How do you grip a surface that is greasy in the middle and charged at the edges? That was the problem posed by this site on a MIP18 family-like domain-containing protein from the Patescibacteria group. Methionine, leucine and proline lay between lysines and acids, spread over helices and loops.

Here is the target: MMTKQQVWDKLRKVIDPELKINIVDLGLVYKVTVGKKIHILMTLTSPGCPLAGMFEALVKHALKQLPRIDVDRDVQIELTFDPPWTSDMMSEAAKAELGF

And the starting binder, a nanobody: QVQLVESGGGLVQAGGSLRLSCAASGRTSGIIAEGWFRQAPGKEREFVAAIFWSDGDPYYADSVKGRFTISRDNAKNTVYLQMNSLKPEDTAVYYCAALAQDIDNTGNPRAYAYWGQGTQVTVSS

Here is the predicted structure of the unmutated complex.
Amino acid sequence: MMTKQQVWDKLRKVIDPELKINIVDLGLVYKVTVGKKIHILMTLTSPGCPLAGMFEALVKHALKQLPRIDVDRDVQIELTFDPPWTSDMMSEAAKAELGF
Amino acid sequence: QVQLVESGGGLVQAGGSLRLSCAASGRTSGIIAEGWFRQAPGKEREFVAAIFWSDGDPYYADSVKGRFTISRDNAKNTVYLQMNSLKPEDTAVYYCAALAQDIDNTGNPRAYAYWGQGTQVTVSS
């Protein structure tokens, strides 16, 4: 029922509270896999940030808007820093917004 | 601006309970989620729990699931963290946080984070 594109569209609504740009345009979402579970491989702009759990909550809440989903059962969020995030991973629009 | 004031911290024996409160004041109409973080000495601040304004759904860190409950009293503009079965490793400064969102002049959503000053929780063995 759910498509990869529907997941990406919901992730674009998740805004980084410090940079104020959505996490997809920031390049924080490395991979989305849709199978029995939705698997999201993502990063943060720096390791050890307390926002890790906040981003997981924001992502799960955004995906709760998908029909017939149980985000605790059906969504797996994996946080990685390999490769580490760099500003080159941002979209051109996000780079322009932040002055890169 | 949003101001957040935590209360309810203190010293408690292992196995005991505490309830933290976070009162929000100021321009609270844009808040979409509220939550709790904690920081033990020498460690990084970590997520504990969050609750979303729109549907009241809670989200918990794995380390506190089943022991902690987050709730919100809309009339009092206050978020609570009920902490049960406390362990020495729960010892930390607990911070309330709020996420607010608005729409910029191009129609794009923006989010803001506000933090409280923190309240100490000490769990003795």

Numbering runs sequentially along each chain, without any antibody scheme. Every structure and outcome you will meet was computed, and none was tested by experiment.

At the outset, the binder's CDR2 loop lay along the target helix carrying Ala57, His61 and Lys64. Its framework covered target Pro50, Gly53 and Met54, while CDR3 reached the target loop bearing Ile15, Pro17 and Lys20. Each variant was built on the best design so far, the incumbent, and compared with it.

After p.Tyr59Glu + p.Ala111Asn, the binder showed a large loss in predicted affinity. The CDR2 tyrosine had rested on target Ala57, Lys60 and His61, and the CDR3 alanine on target Ile15 and Pro17. The variant could not be placed reliably, so we have no new contacts to read. Putting polar groups into both packed positions was plausibly the trouble, though either swap could have been responsible.

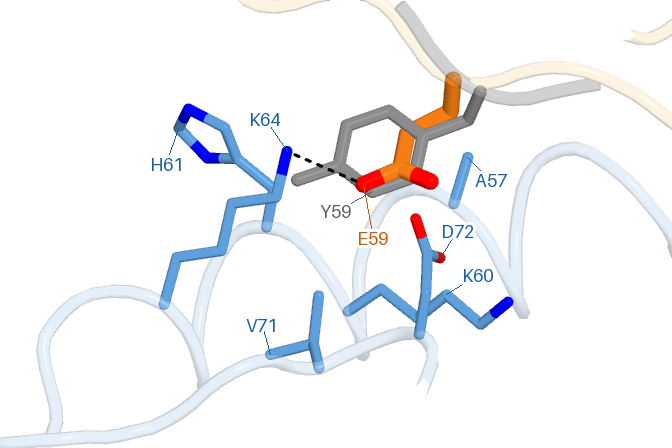
The p.Tyr59Glu swap near target Ala57, Lys60 and His61, with the old side chain gray, the new one orange and target residues blue. In every panel, a dashed line is a polar contact in that particular model; the discussion ignores those that don't recur across predictions.

Once p.Asp57Tyr was introduced, the nanobody became a tighter binder in the model, and the new incumbent. This CDR2 aspartate had formed a salt bridge with target Lys64. Tyrosine gave that up, still lay against the lysine, and hydrogen-bonded to target Asp72. Binder Tyr59 also gained a hydrogen bond to target His61. My inference is that a spot between a lysine and an aspartate suited a broad, neutral ring better than another acid.

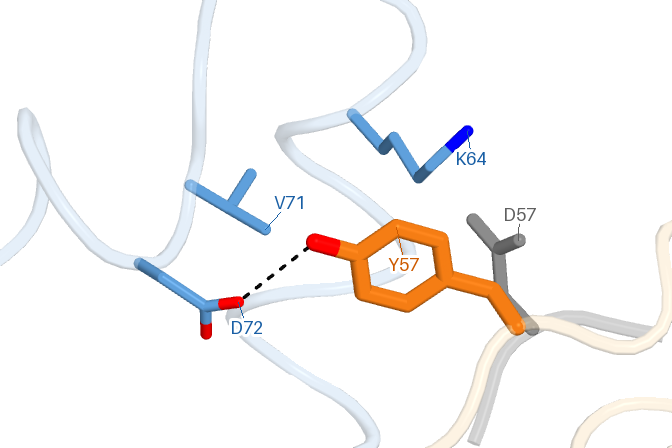
The p.Asp57Tyr swap with target Lys64, Val71 and Asp72.

Owing to p.Ala33Val + p.Leu99Ile, the modelled complex strengthened, and both swaps were carried forward. In CDR1, the alanine had made no lasting contact, whereas valine just reached target Met54 and Leu58. In CDR3, isoleucine kept the leucine's contact with target Leu58 and traded Pro17 for Met54, which binder Ala50 let go. Together, the branched side chains may have fitted this greasy patch more snugly.

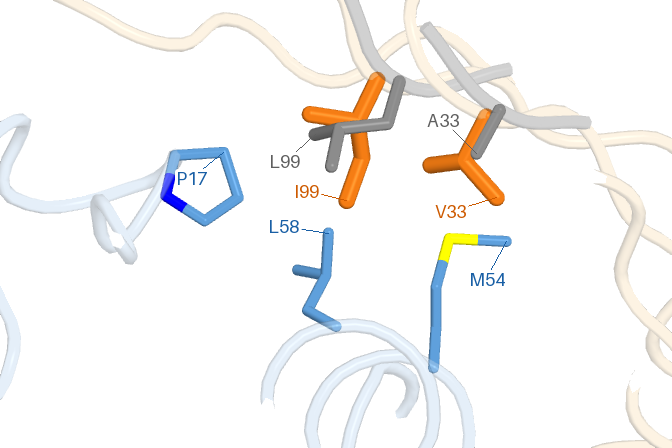
The p.Leu99Ile and p.Ala33Val swaps with target Pro17, Met54 and Leu58.

For p.Tyr57Arg + p.Tyr112Lys, the model expected binding to fall. Arginine stayed against target Lys64 and even made a salt bridge with Asp72. In CDR3, however, the tyrosine had packed on target Lys20, and its replacement only grazed Pro17. Binder Arg110 also lost its bonds to target Lys20 and Glu97. Perhaps exchanging a ring for a positive charge near Lys20 cost more than the new bridge repaid.

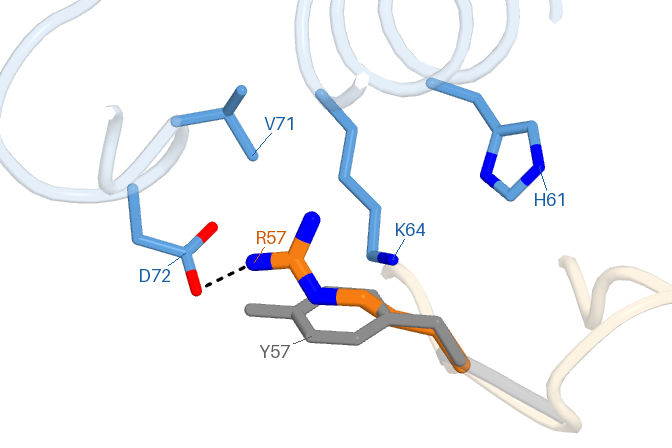
The p.Tyr57Arg swap with target His61, Lys64 and Asp72.

The short version for p.Asp55Tyr + p.Tyr112Gly: likely much worse binding. In the incumbent, Asp55 of CDR2 supplied the salt bridge to target Lys64; tyrosine there merely brushed target His61. Glycine at binder position 112 left nothing to lay against target Lys20, and binder Tyr59 came away from target His61. Both edges seemed to have loosened, despite some added contacts elsewhere.

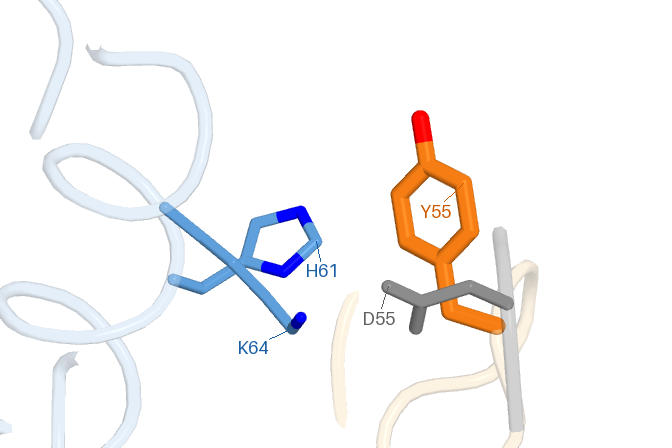
The p.Asp55Tyr swap with target His61 and Lys64.

One would have expected the p.Trp53Leu + p.Arg110Ile variant to bind about as tightly as the incumbent, which stayed. Neither residue at CDR2 position 53 touched the target consistently. In CDR3, isoleucine gave up the arginine's salt bridge to target Glu97 and its hydrogen bond to the Lys20 backbone, and packed on that lysine instead. Exposed polar bonds compete with water, which may explain why they were replaceable.

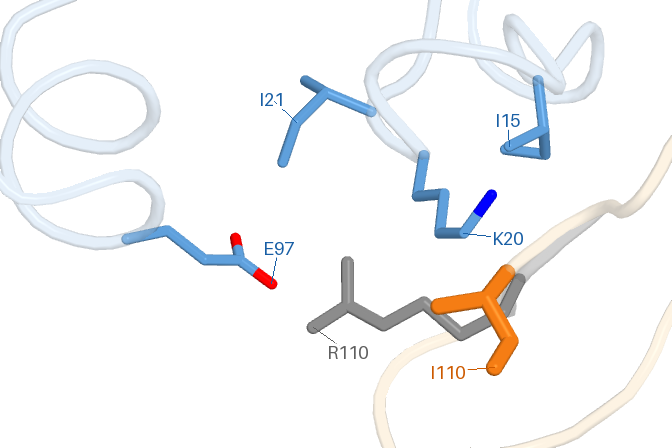
The p.Arg110Ile swap with target Ile15, Lys20 and Glu97.

After p.Tyr57Phe + p.Pro109Leu, predicted affinity was level with the incumbent's, and neither swap was kept. Phenylalanine still lay on target Lys64 but had no hydroxyl to offer Asp72. The CDR3 leucine covered target Ile15, as proline had, and binder Tyr59 added a hydrogen bond to the target's His61 backbone. This suggested that the bond to Asp72 was dispensable, at least in this pairing.

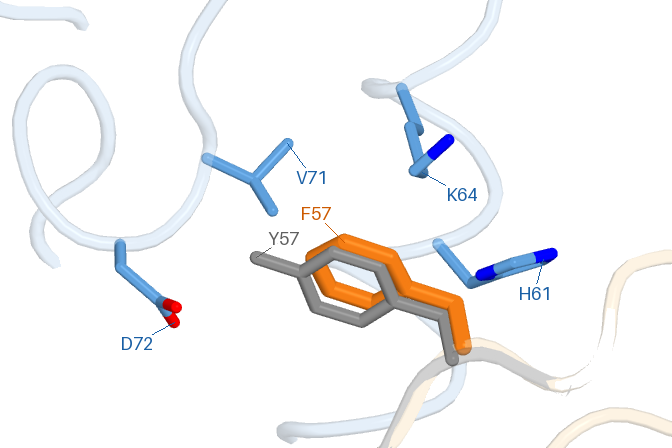
The p.Tyr57Phe swap with target Lys64, Val71 and Asp72.

Once p.Phe52Met + p.Tyr59Ala went in, the nanobody became a far weaker binder by prediction. Between them, these CDR2 rings had covered target Ala57, Leu58, Lys60, His61 and Val71. Methionine held only His61, while alanine scarcely reached Ala57 and could not replace the tyrosine's hydrogen bond to His61. Stripping so much cover from the helix probably explained the loss, though we cannot apportion it.

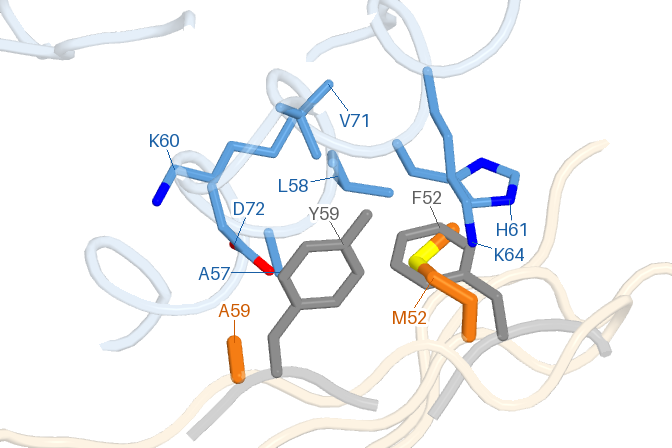
The p.Tyr59Ala and p.Phe52Met swaps with target Ala57, Leu58, Lys60 and His61.

Owing to p.Asp55Glu + p.Tyr57Phe, the computed complex weakened. Glutamate kept the charge, but hydrogen-bonded to target His61 instead of pairing with Lys64. Phenylalanine again lost the bond to target Asp72. Since it had been tolerated earlier, suspicion fell on the longer acid, or on the combination. A salt bridge needs the right geometry as well as the right charge.

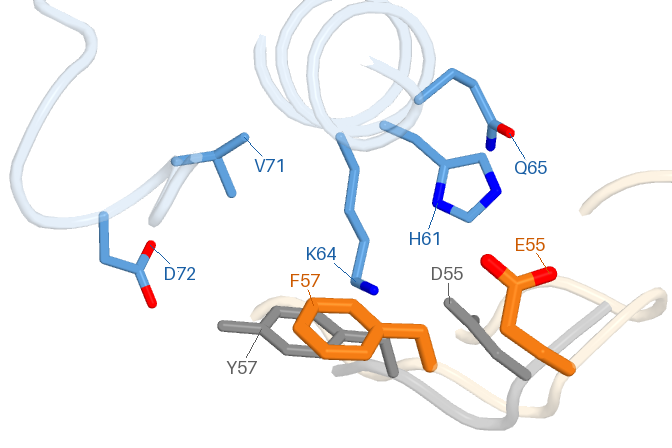
The p.Tyr57Phe and p.Asp55Glu swaps with target His61, Lys64 and Asp72.

For p.Asp55Gly + p.Arg110Gln, the model expected binding to fall sharply. Glycine abandoned the salt bridge to target Lys64 and made no stable contact. Glutamine lost the arginine's bonds to target Glu97 and Lys20, only skimming the latter. Binder Arg110 had already proved replaceable, so I would suspect the missing aspartate, although glutamine also lacked isoleucine's packing.

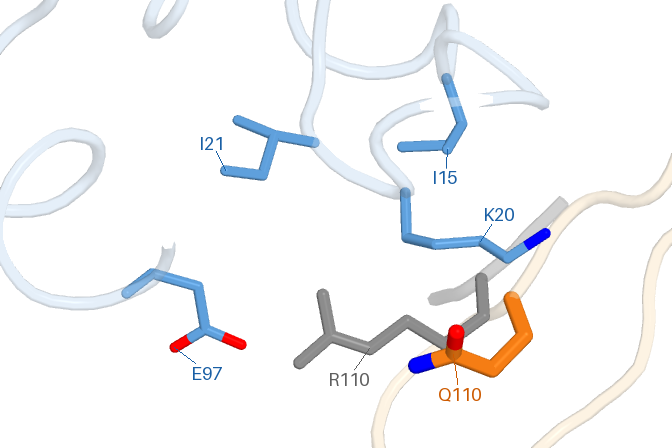
The p.Arg110Gln swap with target Ile15, Lys20 and Glu97.

The short version for p.Asn108Arg: likely no change, so the incumbent remained. This CDR3 asparagine had no regular partner on the target, whereas arginine lay against target Glu97 and formed a salt bridge with it. Why no benefit? Possibly because binder Arg110 was already paired with that glutamate.

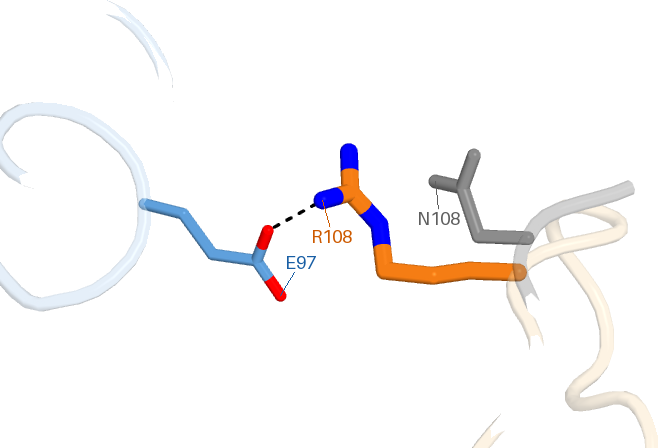
The p.Asn108Arg swap with target Glu97.

One would have expected p.Arg110Ile + p.Tyr112Phe + p.Ala113Leu, all in CDR3, to leave binding much as it was, and the incumbent held. Isoleucine exchanged the arginine's polar bonds for glancing contact with target Ile15 and Lys20. Phenylalanine packed on Lys20 just as tyrosine had. Leucine kept the alanine's contact with target Pro17 and extended to Leu51, while binder Trp115 left target Pro50. Gains and losses apparently cancelled.

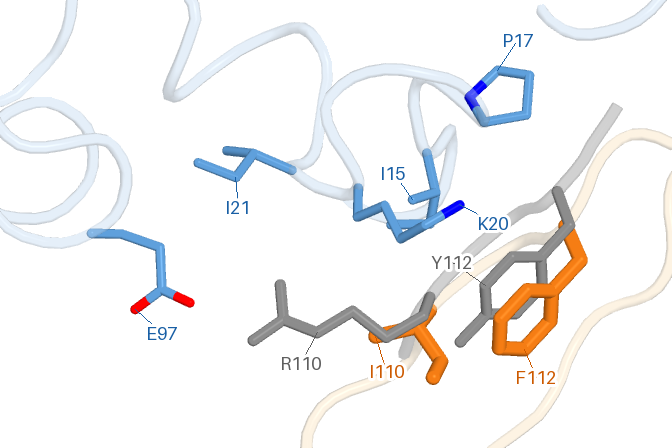
The p.Arg110Ile and p.Tyr112Phe swaps with target Ile15, Pro17, Lys20 and Glu97.

After p.Ser54Arg + p.Asp55Tyr, the binder suffered a steep drop in predicted affinity. The CDR2 serine had lightly touched target His61, and the aspartate had paired with target Lys64. No trustworthy arrangement emerged for the variant. Removing an acid while adding a base near that lysine was plausibly unfavorable, as was the extra bulk.

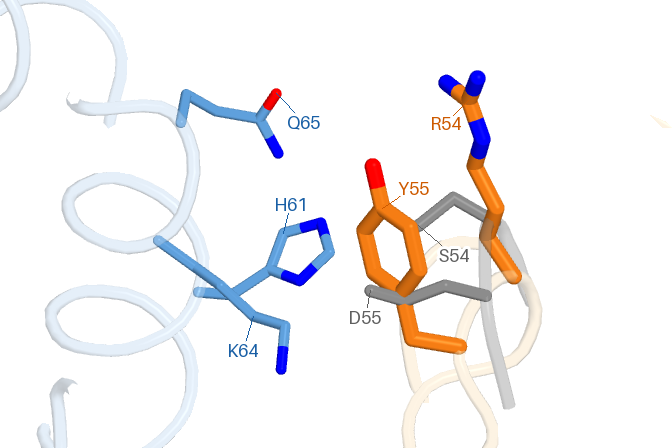
The p.Asp55Tyr and p.Ser54Arg swaps with target His61, Lys64 and Gln65.

Once p.Tyr57Ile was introduced, the nanobody became a weaker binder in the calculation. Isoleucine still touched target Lys64, but the bond to Asp72 went, as did the hydrogen bond from binder Tyr59 to target His61. Phenylalanine had once managed without the Asp72 bond, so shape or reach probably mattered here more than greasiness alone.

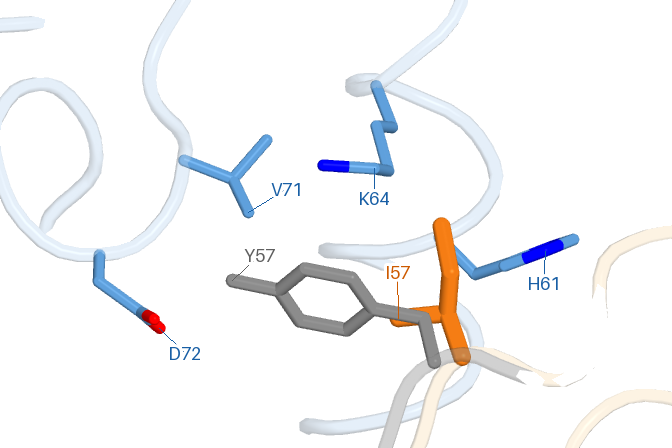
The p.Tyr57Ile swap with target His61, Lys64 and Asp72.

Owing to p.Gly35Lys, the predicted complex weakened drastically. This CDR1 glycine had only just touched target Met54, and with lysine the model found no convincing way to seat the binder. A long, charged side chain presumably had neither room nor a partner in that hydrophobic center. A residue that contributes little contact may still need to stay small.

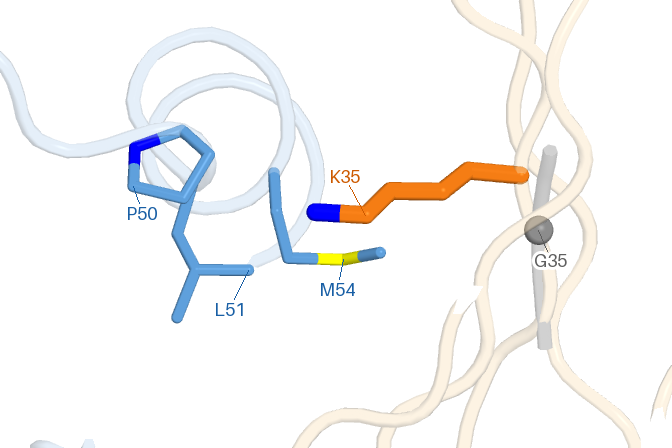
The p.Gly35Lys swap with target Pro50, Leu51 and Met54.

For p.Ile32His + p.Arg110Ile + p.Ala113Leu, the model expected binding to rise, and this variant became the incumbent. In CDR1, histidine brushed target Leu58, as isoleucine had. Binder Ile110 shed the arginine's polar bonds and grazed target Ile15, while binder Leu113 again spanned target Pro17 and Leu51. Binder Ile99 shifted from target Leu58 to Pro17. The same CDR3 pair had been neutral alongside p.Tyr112Phe, so adding the histidine or retaining the tyrosine may have mattered; the contacts did not say which.

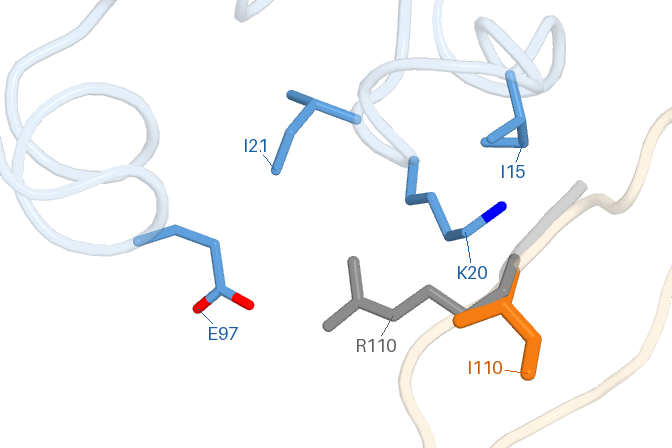
The p.Arg110Ile swap with target Ile15, Lys20 and Glu97.

The short version for p.Tyr57Lys + p.Gln101Asn: likely no change, and no new incumbent. Lysine packed on target His61 and Lys64 and turned the hydrogen bond with Asp72 into a salt bridge. In CDR3, asparagine lost the glutamine's faint contact with target Lys13 and Ile15. A long side chain reaching Asp72 could apparently stand in for the ring.

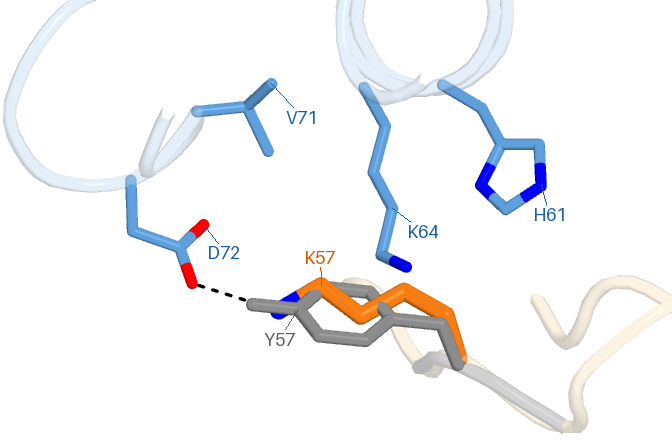
The p.Tyr57Lys swap with target His61, Lys64 and Asp72.

One would have expected the p.Asp104Ser + p.Asn108Arg variant to bind more tightly than the incumbent, and both swaps were kept. Neither aspartate nor serine at CDR3 position 104 made steady target contact. Arginine, unlike the asparagine, packed on target Ile21 and Glu97, this time without a salt bridge, and binder Ile110 settled against target Lys20. The arginine alone had been neutral earlier. The absence of binder Arg110 may have let it contribute, or removing the acid may have helped, since that aspartate had started out near target Glu97.

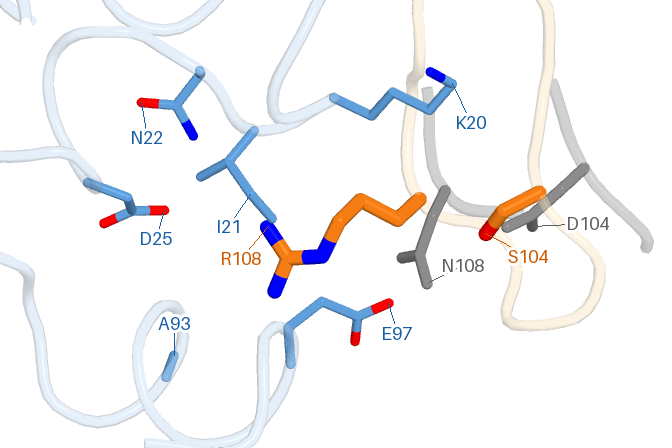
The p.Asn108Arg and p.Asp104Ser swaps with target Lys20, Ile21 and Glu97.

That variant was the best overall, predicted to bind far better than the starting design, with a confidently modelled interface. It carried p.Ile32His + p.Ala33Val + p.Asp57Tyr + p.Leu99Ile + p.Asp104Ser + p.Asn108Arg + p.Arg110Ile + p.Ala113Leu.

Its sequence: QVQLVESGGGLVQAGGSLRLSCAASGRTSGIHVEGWFRQAPGKEREFVAAIFWSDGYPYYADSVKGRFTISRDNAKNTVYLQMNSLKPEDTAVYYCAAIAQDISNTGRPIAYLYWGQGTQVTVSS

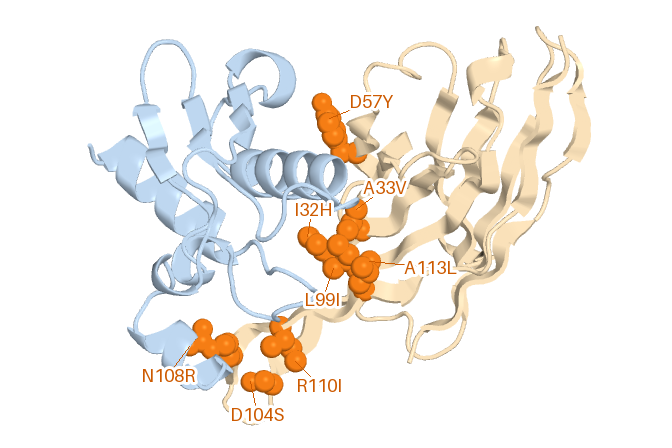
The whole final complex, with the target pale blue, the binder pale orange and side chains that differ from the start as orange spheres.

So what did this target want? Along its helix, the predictions favored rings at binder positions 52 and 59, covering target Ala57 through His61, and an aspartate at binder 55 facing target Lys64. Every variant that replaced these fared worse, though always with more than one swap. At binder 57 they favored tyrosine, with phenylalanine or lysine tolerated in paired swaps.

Over target Pro17, Leu51 and Met54, they favored hydrophobic side chains: binder Val33, Ile99, Ala111 and Leu113, supported by the framework's untested Phe37, Phe47 and Trp115. Near target Lys20, they favored a ring at binder 112 and accepted isoleucine at 110. Beside target Glu97, they favored binder Arg108 together with Ser104.

The predictions argued against a bulky charge at binder 35, aspartate or isoleucine at 57, and trading away the rings that covered the helix and Lys20. Nor did they reward salt bridges automatically: variants that added one did no better, while those that lost the bridge from binder Asp55 consistently did worse.